The target was the DUF2293 domain-containing protein from Rhizobium.

Target sequence, possibly a single domain of the protein: MPKYTVDKVSDHIRKHHPRCPEFAVNFFAAEVAKKKWRGASIGKAVGITMQNYLRHNMTRYEGLLLAGVSREDARRLVKPKIDRMIRSWR

Starting nanobody, numbered sequentially along the chain: QVQLQESGGGLVQPGGSLRLSCAASGFTFSDYSMSWVRQAPGEGREWVSSINWDGSNKYYADSVKGRFTIARDNVKNTLYLLMDSLKSDDTAVYYCARFDWDNDSFSWGQGTQVTVSS

Predicted structure:
């Protein structure tokens, strides 16, 4: 299964998420390029990577974990914000 | 290796101020959110504050809102906690923390003691 290059991932993100901040584009591209993606298109790989990044950087997720909230509950609490943010980058 | 080193703690009177620092190395600091937590003697760990990668989002526990400010300097790879209007309840060891994706857990520094006493 392919290992996507940084340049190809960056181009994909800029095309499909043109309002995504440049620092986030650079981070997503690097993270996606580190892995071999089994059964995942570049779009799916980007999507998974974006959700993980946003959860930790654009929500209270880590604060919820440190306050003792379970991972399942913390993920559920922050998911609506993550989804809205990804949609806003279209 | 991820390394986090807290400093700036000390003894202060109620109403006083302190600035804590956390020097980070061994990872790309500007890619990660960072947190402060504290632990008083005989108590569990308490989350204090978090800041995202570029500093645009800051979060605070209700017990410190309006008194504490979290900040980061991505050029110097340093996390800060400015503490104002300190109370005896703020007495604790303060740790900075980063989430470790590989272990699904947090990496911690060794901590810096803050003591607020009259």
């Amino acid at each position: 299964m392919p290992k996507y290059t940084v340049d190809k991932v960056s181009d994909h993100i800029r095309k499909h998420h043109p309002r995504c901040p440049e620092f986030a584009v650079n981070f997503f591209a690097a993270e996606v390029a580190k892995k071999k993606w089994r059964g995942a298109s570049i779009g799916k790989a980007v999507g998974i990577t974006m959700q993980n990044y946003l959860r930790h950087n654009m929500t209270r997720y880590e604060g919820l974990l440190l306050a003792g909230v379970s991972r399942e509950d913390a993920r559920r609490l922050v998911k609506p914000k993550i989804d809205r943010m990804i949609r806003s980058w279209r | 290796q991820v390394q986090l080193q807290e400093s700036g703690g000390g003894l202060v009177q109620p109403g006083g101020s302190l600035r804590l620092s956390c020097a980070a190395s061994g990872f790309t600091f500007s890619d990660y959110s960072m947190s402060w937590v504290r632990q008083a003697p005989g108590e569990g760990r308490e989350w204090v504050s978090s800041i995202n990668w570029d500093g645009s989002n800051k979060y605070y526990a209700d017990s410190v809102k309006g008194r504490f400010t979290i900040a980061r300097d991505n050029v110097k790879n340093t996390l800060y906690l400015l503490m104002d209007s300190l109370k005896s309840d703020d007495t604790a060891v303060y740790y900075c923390a980063r989430f470790d994706w590989d272990n699904d857990s947090f990496s911690w520094g060794q901590g810096t003691q803050v003591t607020v006493s009259s």

Every structure and binding effect described here was predicted by computation, and none was measured.

The first candidate had glutamine in place of Phe99, a CDR3 residue that lay against the target's His56, Glu62 and Leu65. With this substitution, the binder's predicted hold loosened. No reliable pose emerged, so contacts could not explain the loss, though a polar amide may be costly to bury here.

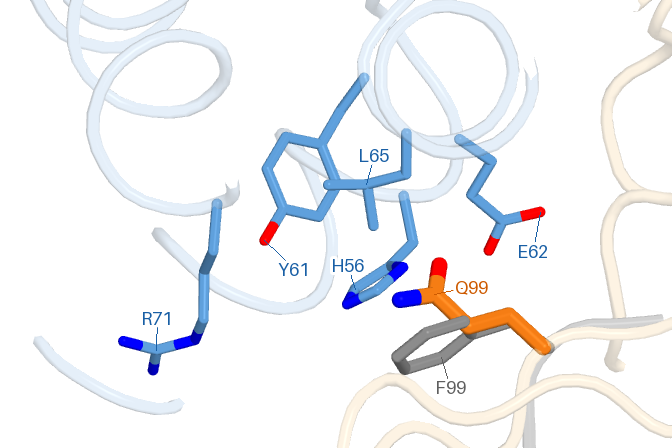
Glutamine (orange) in place of the binder's Phe99 (gray), with target residues in blue, including His56, Glu62 and Leu65. Only one of the repeated predictions is pictured each time, with dashes for its possible hydrogen bonds; the text follows the consensus of the predictions, so the two can differ.

In CDR2, glutamine was tried in place of Trp53, which rested against the target's Tyr53 and Asn57 and hydrogen-bonded to both, to Asn57 through its own backbone. When glutamine was introduced, predicted binding stayed about the same. The pose was uncertain, and the starting design was kept.

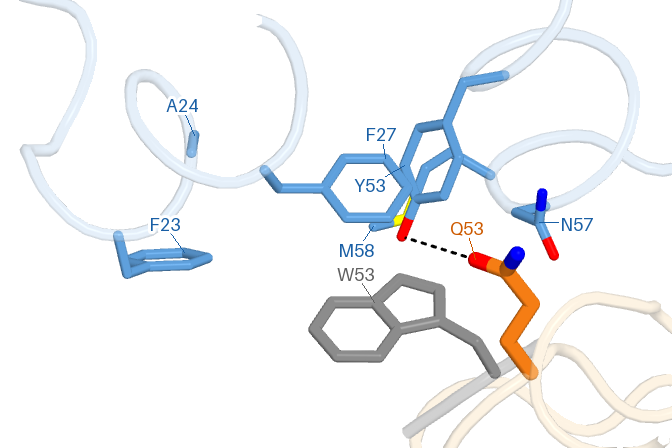
Glutamine in place of Trp53, near the target's Phe27, Tyr53 and Asn57.

Tyrosine went in place of Ser35, a CDR1 residue that only grazed the target's Glu62 and Leu66. Due to this substitution, the modelled interaction was undermined. The binder could not be placed with confidence; the ring may have been too large for the space.

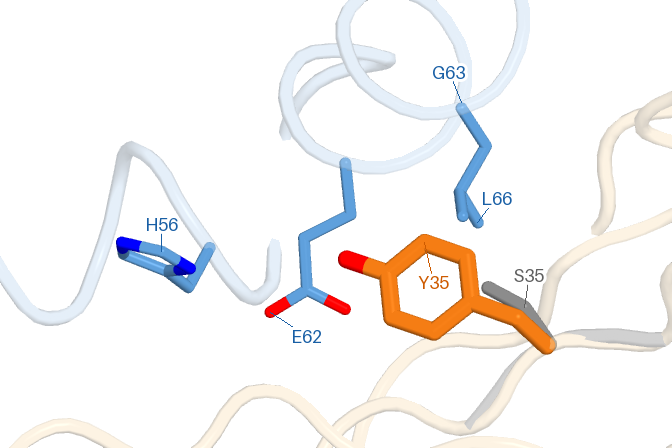
Tyrosine in place of Ser35, overlaid on the earlier pose, with the target's His56, Glu62, Gly63 and Leu66.

Another candidate had asparagine in place of Trp53, the binder's ring against target Tyr53 and Asn57. Evaluation suggested far better binding, and this became the best design so far. The new residue kept the contact and backbone hydrogen bond with target Asn57 but added nothing that explained the gain. Since glutamine had not helped, the shorter side chain may simply have fitted better.

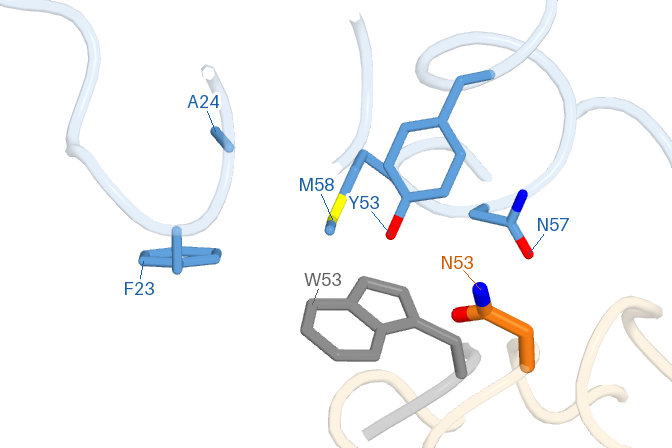
Asparagine in place of Trp53, near the target's Tyr53, Asn57 and Met58.

On that background, proline went in place of Phe99, whose ring met the target's His56, Glu62 and Leu65. The predicted binding outlook was strongly negative. Proline touched only Glu62, although the binder's Trp101 and Asp104 gained hydrogen bonds to target His56 and Tyr61, respectively. Its rigid backbone and missing amide hydrogen may have strained the base of CDR3.

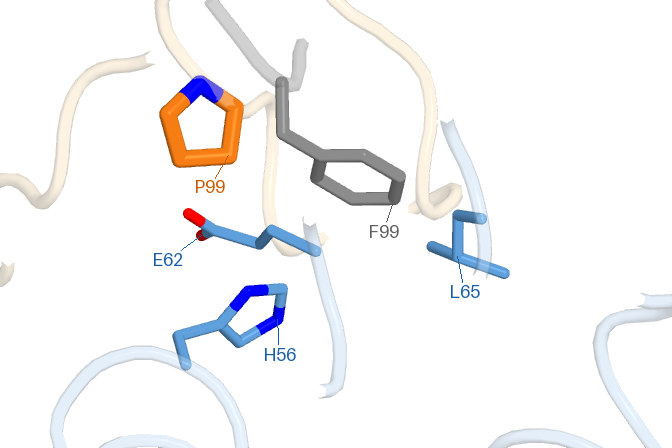
Proline in place of Phe99, with the target's His56, Glu62 and Leu65.

Tyrosine was tried in place of Ser33 in CDR1, which hydrogen-bonded to the target's His56 backbone and to its Asn57. With tyrosine, the computed hold loosened greatly. No dependable pose was found, but a bulky ring probably could not fit where the small hydroxyl had bonded.

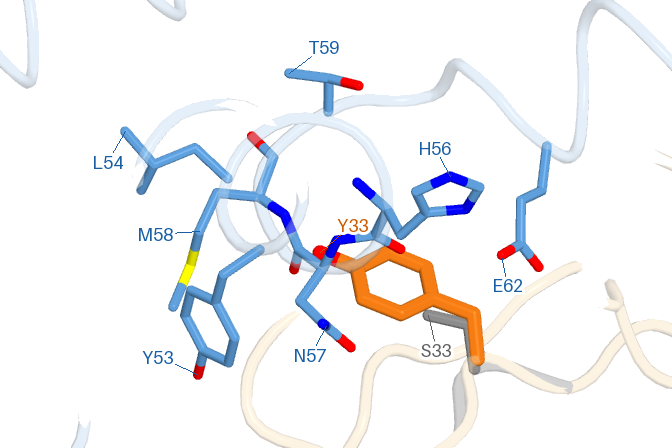
Tyrosine in place of Ser33, overlaid on the earlier pose, near the target's His56 and Asn57.

Leucine went in place of the binder's Asn57, a CDR2 residue that hydrogen-bonded to the backbone of the target's own Asn57. Once leucine was introduced, predicted binding improved, and it joined Asn53 in the best design so far. Leucine lay against target Met58, while binder Asn53 lost its backbone hydrogen bond to target Asn57. Pairing two nonpolar side chains apparently outweighed the lost bonds.

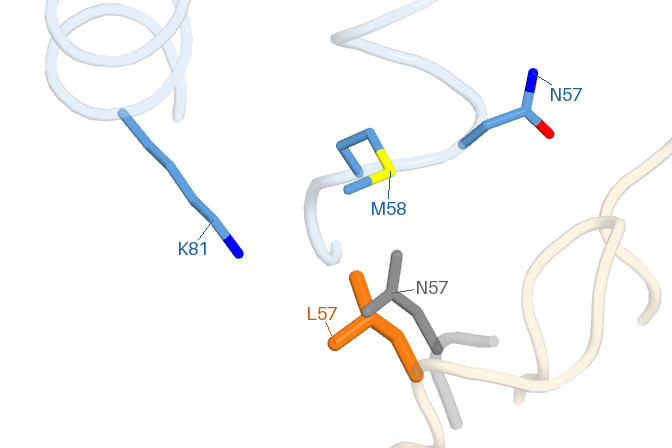
Leucine in place of the binder's Asn57, with the target's Asn57, Met58 and Lys81.

The next candidate had threonine in place of Asn103, a CDR3 residue without lasting contact with the target. The substitution left the modelled interaction essentially undisturbed and was not kept. Threonine made no consistent contact either, which probably explained the indifference.

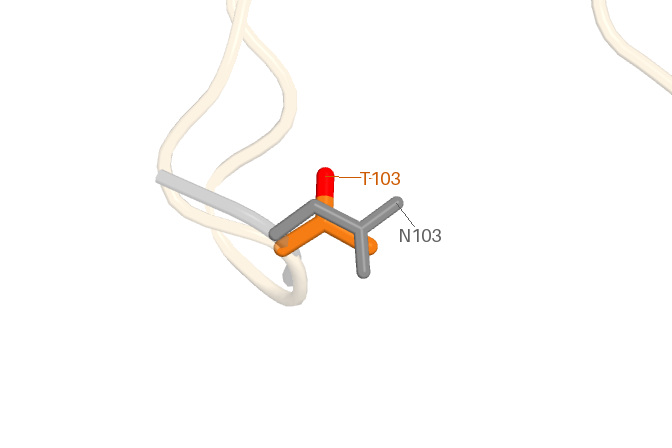
Threonine in place of Asn103, with no target residue near enough to draw.

Leucine was tried in place of Tyr59 in CDR2, which leaned on the target's Thr59 and Arg60. The calculation suggested poorer binding. Leucine reached only Arg60, although binder Asn53 regained its backbone bond and Trp101 met target Asn52. The broader aromatic ring seemed better able to span both target residues.

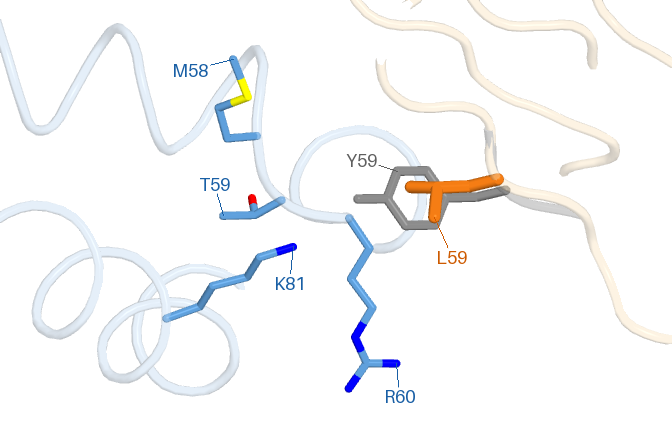
Leucine in place of Tyr59, near the target's Met58, Thr59 and Arg60.

Asparagine went in place of Asp31, a CDR1 residue that just brushed target Asn57. The predicted outlook was neutral, and aspartate stayed. Asparagine made the same faint contact, and the binder's Trp101 picked up target Asn52. The negative charge appeared to matter little.

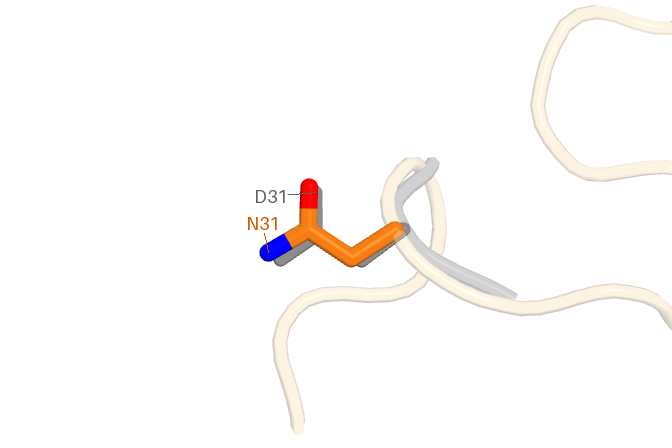
Asparagine in place of Asp31, with no target residue within drawing range.

Next door, arginine was tried in place of the binder's Tyr32, which also scarcely reached target Asn57. With arginine, the predicted hold was about unchanged, and tyrosine was retained. Arginine remained just as peripheral, which probably explained the result. Elsewhere, binder Trp101 gained contact with target Asn52 and Phe99 lost target Leu65.

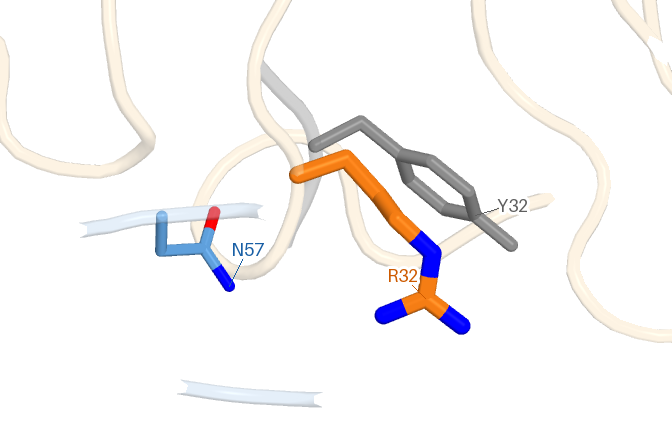
Arginine in place of Tyr32, with the target's Asn57.

Tyrosine went in place of Asp104 in CDR3, which formed a salt bridge with target Arg71. When it was introduced, computed binding weakened. Tyrosine hydrogen-bonded to the target's Tyr61 and lay against its Leu65 and Arg71, but the salt bridge was gone, as was a hydrogen bond between binder Asn53 and target Tyr53. The charge pair was probably worth more than the added packing.

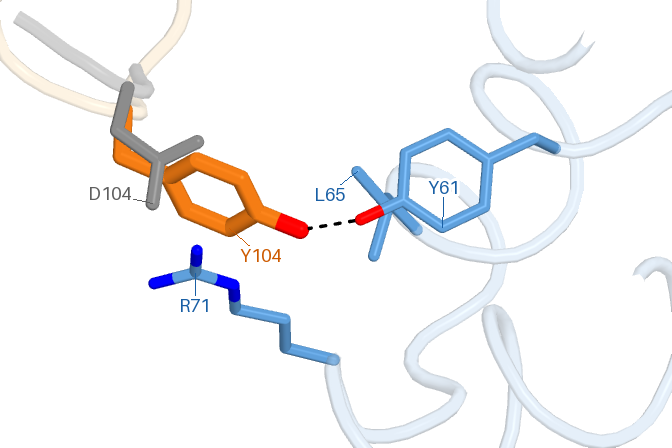
Tyrosine in place of Asp104, with the target's Tyr61, Leu65 and Arg71.

Lysine was tried in place of Ser33, the binder's hydrogen-bond partner for the target's His56 backbone and Asn57. Due to this substitution, the predicted interaction was severely undermined. No trustworthy pose resulted. Taken with the tyrosine result, this suggested that the site had little room for a large side chain.

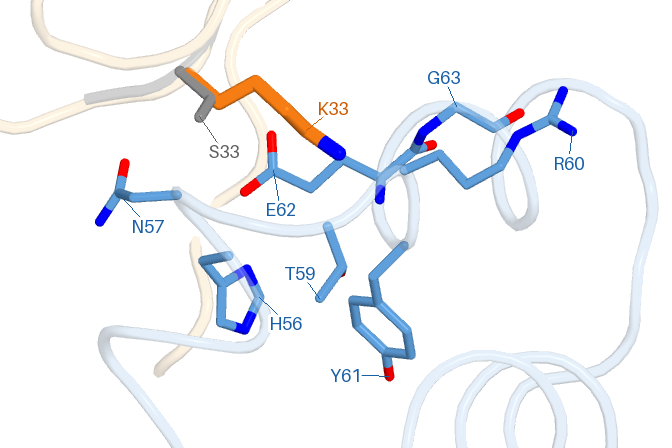
Lysine in place of Ser33, overlaid on the earlier pose, near the target's His56, Asn57 and Glu62.

Another candidate had leucine in place of the binder's Asp31, which made only glancing contact with target Asn57. Evaluation suggested roughly unchanged binding, and the substitution was set aside. Leucine reached target Phe27, but this nonpolar contact may have been too exposed to add much.

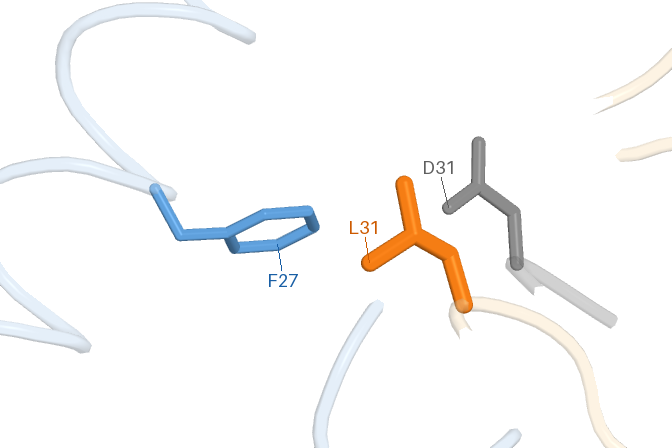
Leucine in place of Asp31, with the target's Phe27.

Tyrosine went in place of the binder's Asn52 in CDR2, which sat against target Asn57 and hydrogen-bonded to its backbone. The computed binding outlook was sharply negative. Tyrosine touched the target's Asn57, Met58 and Thr59 and bonded to the backbones of the latter two. However, binder Leu57 lost Met58 and binder Tyr59 lost Thr59, so the ring seemed to make its contacts by displacing useful neighbors.

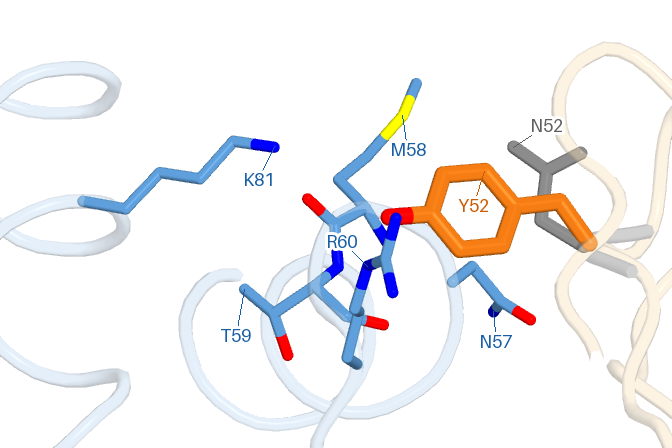
Tyrosine in place of the binder's Asn52, near the target's Asn57, Met58 and Thr59.

Alanine was tried in place of Phe99, the CDR3 ring covering the target's His56, Glu62 and Leu65. With alanine, the predicted hold tightened, and the substitution was kept. Alanine touched only Glu62, but binder Trp101 gained contacts with target Asn52 and Tyr53, and the backbone of binder Asp31 bonded to target Asn57. A small residue may have let the loops settle closer, without glutamine's polarity or proline's backbone constraint.

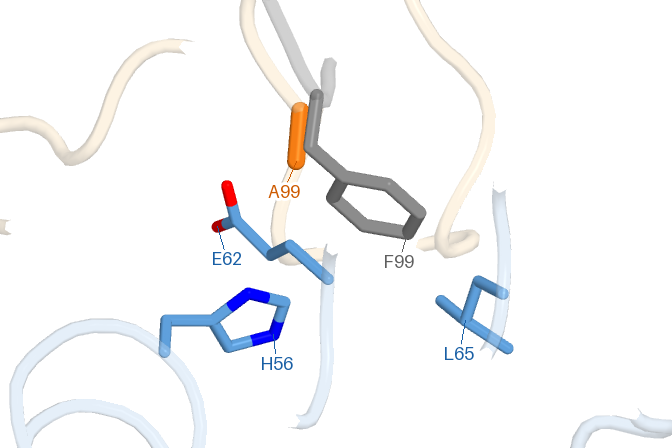
Alanine in place of Phe99, with the target's His56, Glu62 and Leu65.

The best design overall carried asparagine in place of Trp53, leucine in place of Asn57 and alanine in place of Phe99. It was predicted to bind far better than the start, and its interface was modelled with confidence.

Final sequence: QVQLQESGGGLVQPGGSLRLSCAASGFTFSDYSMSWVRQAPGEGREWVSSINNDGSLKYYADSVKGRFTIARDNVKNTLYLLMDSLKSDDTAVYYCARADWDNDSFSWGQGTQVTVSS

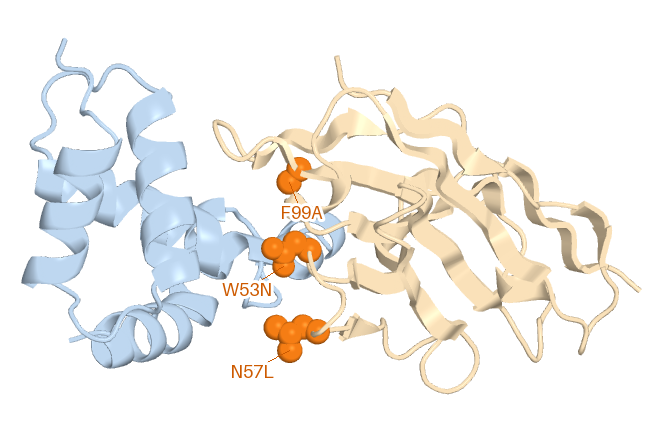
The final complex, with the target pale blue, the binder pale orange and the substituted Asn53, Leu57 and Ala99 side chains as orange spheres.

The predictions favored compact polar binder residues around the target's Tyr53, His56 and Asn57: serine at 33 and asparagine at 52 and 53, all making hydrogen bonds. They also favored nonpolar leucine at binder position 57 against target Met58, tyrosine at 59 across target Thr59 and Arg60, and alanine at 99. Binder position 104 did better with negatively charged aspartate, which paired with target Arg71 and Arg75 in the final model. The binder's Val37, Trp47 and Phe106 surrounded target Leu66, and Trp101 lay along the helix bearing target His56, though none of these four was varied.

Substitutions at binder positions 31, 32 and 103 made little predicted difference. The predictions disfavored large side chains at 33, 35 and 52, glutamine or proline at 99, leucine at 59, and trading the salt bridge at 104 for an aromatic ring.